User: An exposed isoleucine sits between an arginine and a lysine on this target, a helix-turn-helix protein from Pelotomaculum. How does my nanobody meet it?

Target: MRPTALKLARIKAGLRQNEVSSATGIAITTLSRLENRKARPSLMVLQKLSKVLNTPLDQLAQDYPIKEAQ

Starting nanobody: QVQLQESGGGLVQAGGSLRLSCTVSGRIFSNSIAGWFRQAAGKGREFVAAMEWSGDNTYHTDSVKGRFTISKDSAKNTMYLQMNSLKPEDTAVYYCAHLQDGYDDGSPSSDKNWGQGTQVTVSS

Computed backbone of the complex, before any changes:
């Protein structure tokens, strides 16, 4: 199964989840759920992750599509 | 407390091959991710390849895809980077890293999750 762009971006940055959590204020359990497609990030969460991971926001958002059927 | 030891670096001609080893001692959790990073002189550290310790997923940066292969020997707690078709631009200090998912908190991790590095020099 292909990893999320979020998980890959964190791995590429060489950061553990607790380091991302400390830098962003996002709970480690929330990061884990986001990385495993078990939660959807808010825009504010994506903005924080984009900054810390030096990764474009739209790249991070690709695994969390906007609601279907509209 | 995880300790990492790289070996296998050296001087090699372009087109040649090297295999790097990273032996991990200490507690390794099943959800761990281990990887290789490199730093060329005057540049930032960049990602090369990574793998899941308990799974089969591997990850490679595009510039090494098809040339480098990451693998592990779980019995020896050792990760390998097989580097083929080496190019002068692969010259760097290579570091192995242990990137644990979500369960290790506490001290700052930068010094404790990285090896000391092994120099790879590819001559043209």

Reply: The nanobody's Ile33, Tyr59 and Leu99 surround that residue, Ile11, while its acidic side chains pair with the target's Lys7, Arg10 and Arg16. Numbering is sequential along each chain. All structures and outcomes here are computed, not measured.

User: What does A50W/N57E/D101H/P108M do to the nanobody? In CDR3, Asp101 forms salt bridges with target Lys7 and Arg10, and Pro108 has no steady partner. In CDR2, Ala50 grazes Ile11 and Asn57 grazes Met1.

Reply: The modelled interface deteriorates sharply, leaving no reliable pose. Losing the salt bridges may contribute, but no mutation is isolated.

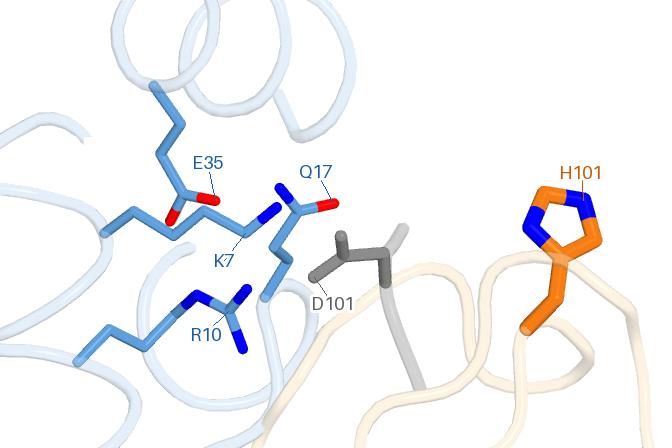
D101H overlaid on the earlier pose near target Lys7, Arg10, Gln17 and Glu35, with the old side chain gray, the new orange and the target blue. Throughout, dashed lines are the polar contacts of just the one model drawn; some don't hold up in repeat predictions, and the text doesn't count them.

User: And I33V/A50V/Y59E/G102R? Ile33, in CDR1, and Ala50 meet target Ile11. Tyr59, in CDR2, covers Pro3, Leu8 and Ile11, and the backbone of Gly102, in CDR3, hydrogen-bonds to Gln17.

Reply: This mutant is predicted to bind far more weakly, with no dependable placement. Glutamate probably suits that hydrophobic patch poorly.

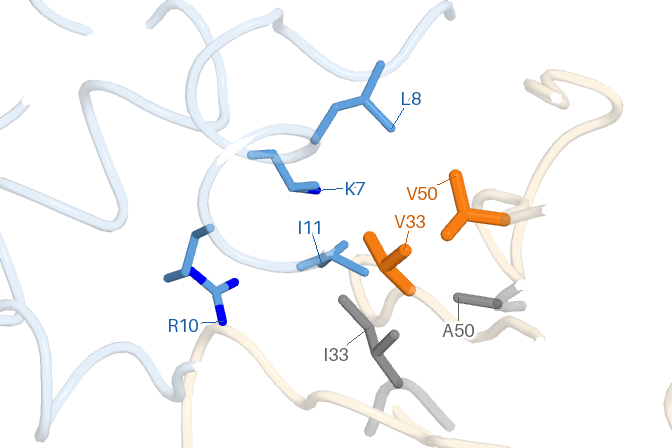
I33V and A50V near target Lys7, Leu8, Arg10 and Ile11.

User: What about G102Y/S107Y? Gly102 has that backbone bond, and Ser107 brushes target Arg16.

Reply: The pair is predicted to be harmful. Tyr102 keeps the bond, Tyr107 finds no steady partner, and framework Trp114 loses target Gly14. The rings seem to add bulk without useful packing here.

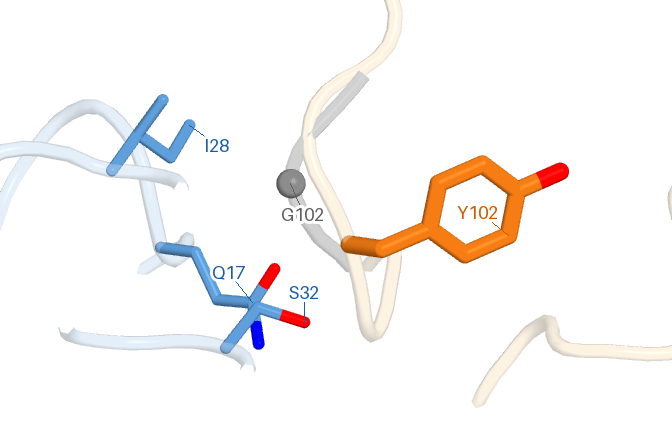
G102Y near target Gln17, Ile28 and Ser32.

User: Y59V/Q100E? Tyr59 covers the hydrophobic patch, and Gln100 skims target Arg10, Arg16 and Gln17.

Reply: It is predicted to destabilize the complex severely, and no clear pose emerges. Valine may be too short, though the glutamate could also be responsible.

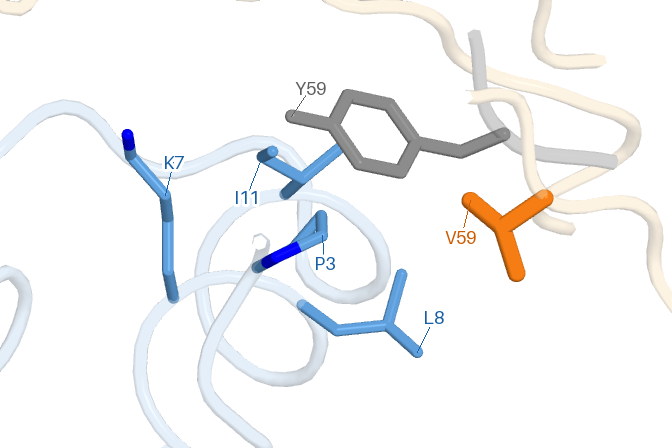
Y59V near target Pro3, Lys7, Leu8 and Ile11.

User: N57I/D105E/S107N/S109P? The old residues lightly touch target Met1, Asn18, Arg16 and Glu19, respectively.

Reply: These are predicted to be harmless but no gain, so the starting design remains the current lead. Pro109 rests against Asn18, Ile57 still grazes Met1, and the others lack steady partners. These peripheral contacts seem to matter little.

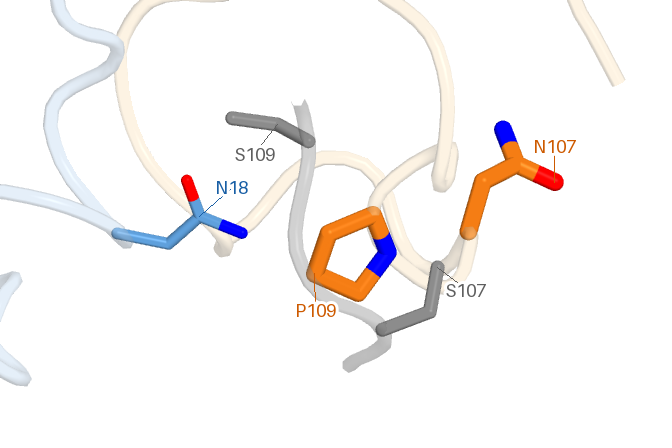
S109P and S107N near target Asn18, with the old binder overlaid on the new pose.

User: Y59F/H98W/G102I/P108W? Tyr59 covers the patch, His98 grazes target Arg16, Gly102 bonds to Gln17, and Pro108 is free.

Reply: The modelled interface deteriorates badly, with no trustworthy pose. The added CDR3 bulk may not fit, so the missing hydroxyl at 59 cannot be singled out.

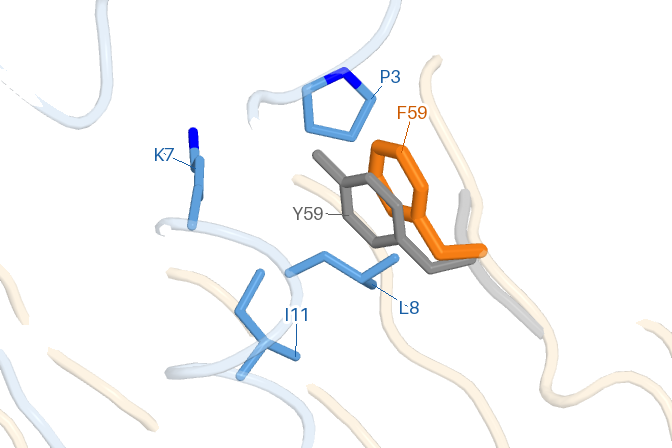
Y59F overlaid on the earlier pose near target Pro3, Lys7, Leu8 and Ile11.

User: L99G/D104E/S109T/N113D? Leu99 lies against target Ile11 and Gly14, Asp104 and Asn113 engage Arg16, and Ser109 skims Glu19.

Reply: Much weaker binding is predicted, and the placement becomes uncertain. Glycine plausibly leaves a hole beside Ile11.

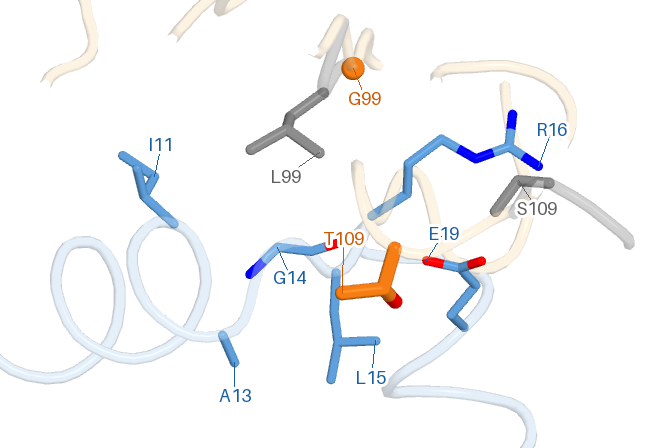
L99G and S109T overlaid on the earlier pose near target Ile11, Gly14, Arg16 and Glu19.

User: D101R/S107F? Asp101 pairs with target Lys7 and Arg10 but lies near Glu35; Ser107 brushes Arg16.

Reply: This is predicted to be very harmful, yielding no credible pose. Repulsion from Lys7 and Arg10 may outweigh any attraction to Glu35.

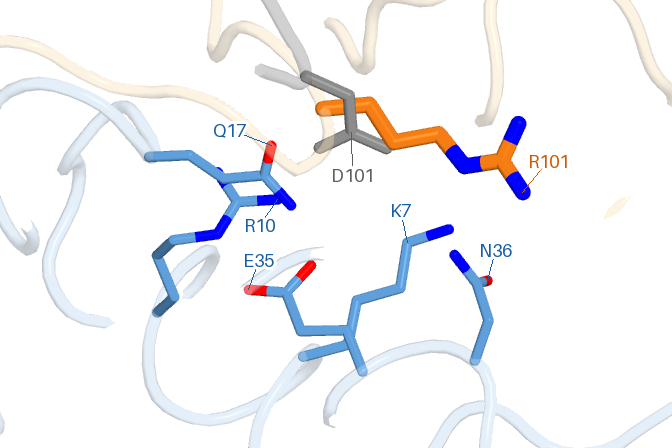
D101R overlaid on the earlier pose near target Lys7, Arg10 and Glu35.

User: L99F/Q100G/G102Y/P108Y? Leu99 meets target Ile11 and Gly14, Gln100 has only glancing contacts, Gly102 bonds to Gln17, and Pro108 is free.

Reply: The modelled interface improves, making this the current lead. The pose shifts: Phe99 also reaches Leu15, Tyr102 keeps its bond and lies against Ile28 and Thr29, and Tyr108 meets Gln17. The nanobody's Asn31 gains a backbone bond to Lys7, while Asp101 loses its salt bridges and Tyr59 leaves Ile11. Broader aromatic packing probably compensates, perhaps with Gly100 letting the loop adjust.

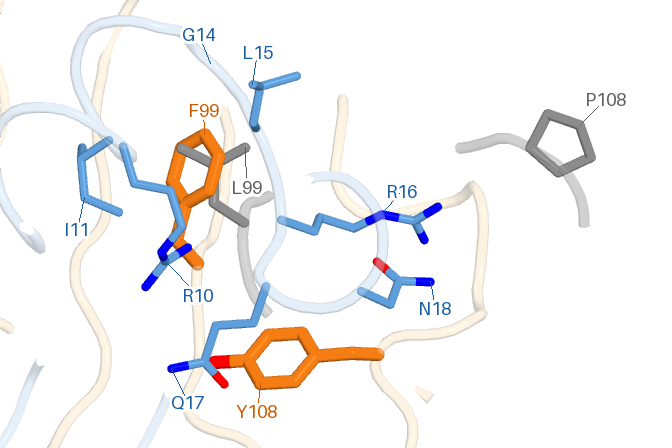
L99F and P108Y near target Ile11, Gly14, Leu15 and Gln17.

User: On that lead, D56G/S107Y? Neither Asp56, in CDR2, nor Ser107 steadily touches the target.

Reply: The pair is predicted to stabilize the complex and is carried forward. Neither new residue gains a steady partner, while the nanobody's Tyr59 loses Pro3 and Asn113 loses Arg16, so contacts don't explain it. G102Y and S107Y, unfavorable together earlier, now coexist in the current lead, suggesting that context matters.

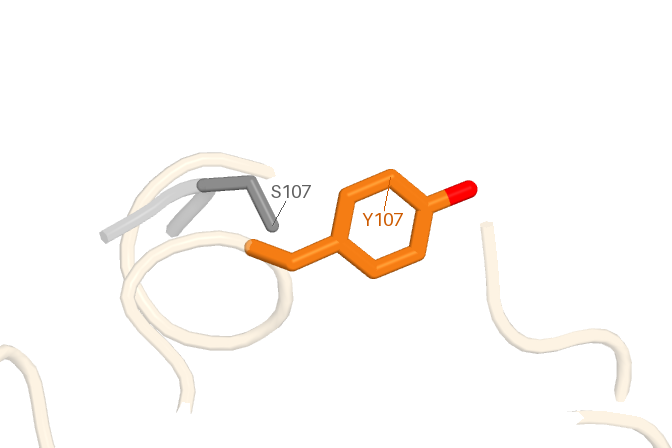
S107Y, with no target residue close enough to draw.

User: F99L/Y102F? Phe99 covers target Ile11, Gly14 and Leu15; Tyr102 holds Gln17, Ile28 and Thr29.

Reply: Predicted binding is far weaker. Leu99 gains a backbone bond to Arg10 but loses Leu15, Phe102 has no steady contact, and the nanobody's Asp101 loses a hydrogen bond to Ser32. The larger side chain at 99, the hydroxyl at 102, or both may help seat the loop.

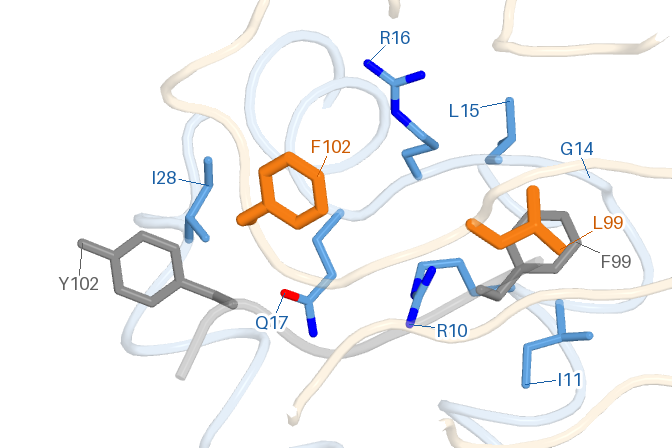
F99L and Y102F near target Arg10, Ile11, Leu15, Gln17 and Ile28.

User: Y102R/S110F? Tyr102 has those same partners, and Ser110 has none.

Reply: The modelled interface deteriorates greatly. Arg102 only grazes target Ser32, and Phe110 only Arg16. A flexible, charged side chain probably cannot replace the ring against Ile28.

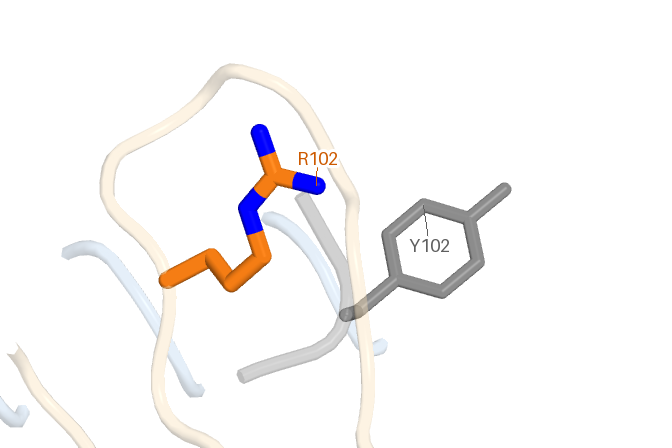
Y102R, with the old binder overlaid on the new pose and no target residue close enough to draw.

User: H98Q/F99I? His98 now lacks a steady partner, while Phe99 spans target Ile11, Gly14 and Leu15.

Reply: This mutant is predicted to be strongly destabilizing. Gln98 brushes Arg16, Ile99 misses Leu15, and the nanobody's Asn31 and Asp101 lose their bonds to Lys7 and Gln17. Isoleucine may fill this spot less well than a flat ring.

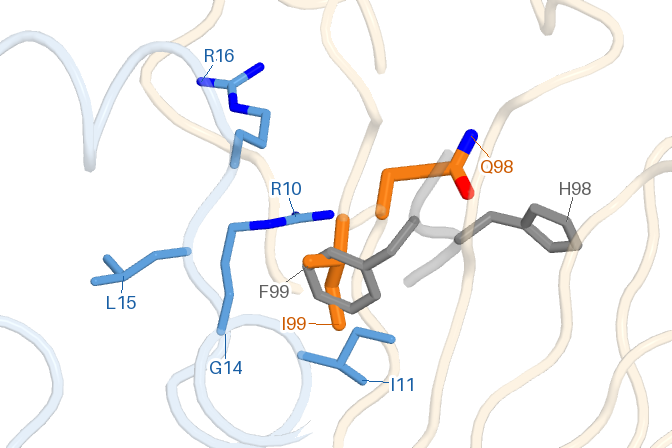
F99I and H98Q near target Ile11, Gly14, Leu15 and Arg16.

User: N57R/K112S? Asn57 grazes target Arg2, and Lys112, in CDR3, grazes Arg16.

Reply: Tighter binding is predicted, and this becomes the current lead. Arg57 lies against Arg2, Ser112 has no steady partner, and the nanobody's Asn113 regains Arg16. Arginines can stack despite their charge, and removing the lysine may ease repulsion near Arg16; either could help.

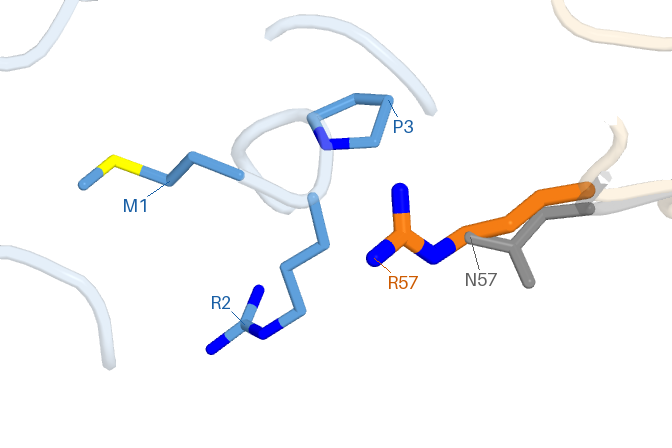
N57R near target Met1, Arg2 and Pro3.

User: E52D/F99L/D101S/Y108H? Glu52, in CDR2, rests on target Pro3, and Phe99 on Ile11, Gly14 and Leu15. Asp101 hydrogen-bonds to Gln17, Ser32 and Asn36. Tyr108 bonds to Gln17 and contacts Arg16, Asn18 and Ile28.

Reply: The set is predicted to be very harmful. Asp52 gains a salt bridge with Lys7 and Leu99 keeps the same partners, but Ser101 merely brushes Gln17, and His108 Arg16. Losing the hydrogen-bond network likely outweighs the new ion pair.

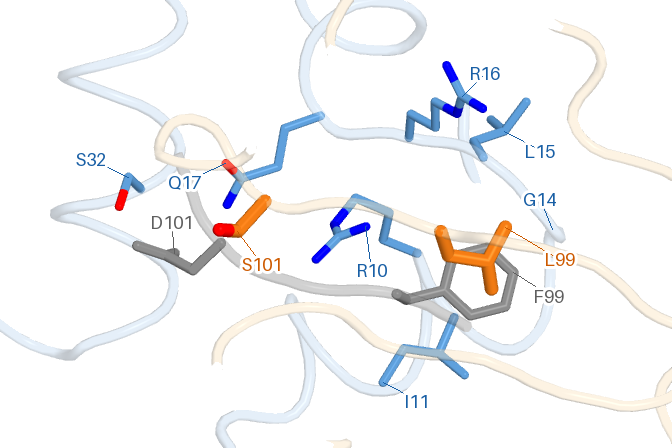
F99L and D101S near target Ile11, Leu15, Gln17 and Ser32.

User: Y59L/Y103T? Tyr59 touches target Leu8, and Tyr103, in CDR3, touches Ser32.

Reply: The modelled interface deteriorates markedly. Leu59 adds Lys12 and Thr103 hydrogen-bonds to Ser32 and Asn36, yet the nanobody's Asp101 loses its Gln17 bond and Asn113 loses Arg16. Threonine may disturb Asp101's network, though the cause is not isolated.

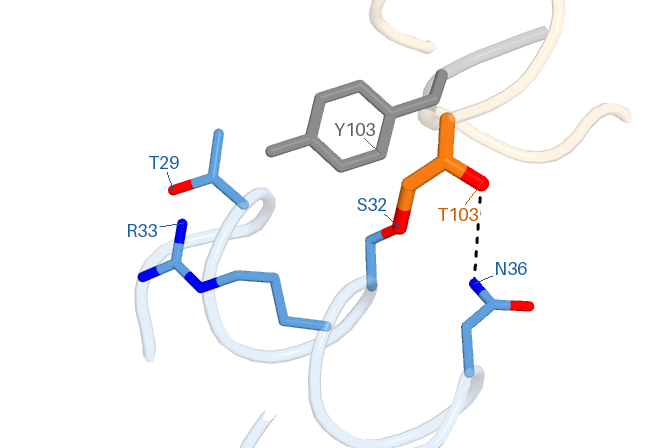
Y103T near target Thr29, Ser32, Arg33 and Asn36.

User: Which design comes out best?

Reply: The one carrying D56G/N57R/L99F/Q100G/G102Y/S107Y/P108Y/K112S. It is predicted to bind far more tightly than the start, with a confidently modelled interface.

Final nanobody: QVQLQESGGGLVQAGGSLRLSCTVSGRIFSNSIAGWFRQAAGKGREFVAAMEWSGGRTYHTDSVKGRFTISKDSAKNTMYLQMNSLKPEDTAVYYCAHFGDYYDDGYYSSDSNWGQGTQVTVSS

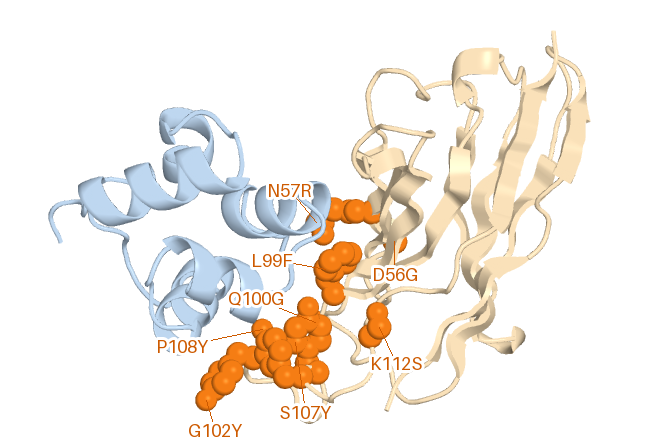
The whole final complex, target pale blue and binder pale orange, with side chains that differ from the start as orange spheres.

User: What does this target want from a binder?

Reply: The predictions favor hydrophobic cover on the target's Leu8, Ile11, Gly14 and Leu15, supplied by the nanobody's Ile33, Tyr59 and Phe99, with framework Phe37, Phe47 and Trp114 alongside. They favor tyrosines at 102 and 108 around target Gln17 and Ile28, and Asp101 as a hydrogen-bond acceptor for Gln17, Ser32 and Asn36. At the edges, the nanobody's Arg57 meets Arg2, Tyr103 meets Ser32, and Tyr107 and Asn113 meet Arg16.

They disfavor smaller side chains at binder position 99, replacing Tyr59 or Asp101, and phenylalanine or arginine at 102, although each was tested only alongside other mutations. Despite the target's many basic residues, the modelled interface seems to depend more on aromatic packing and hydrogen bonds than on salt bridges.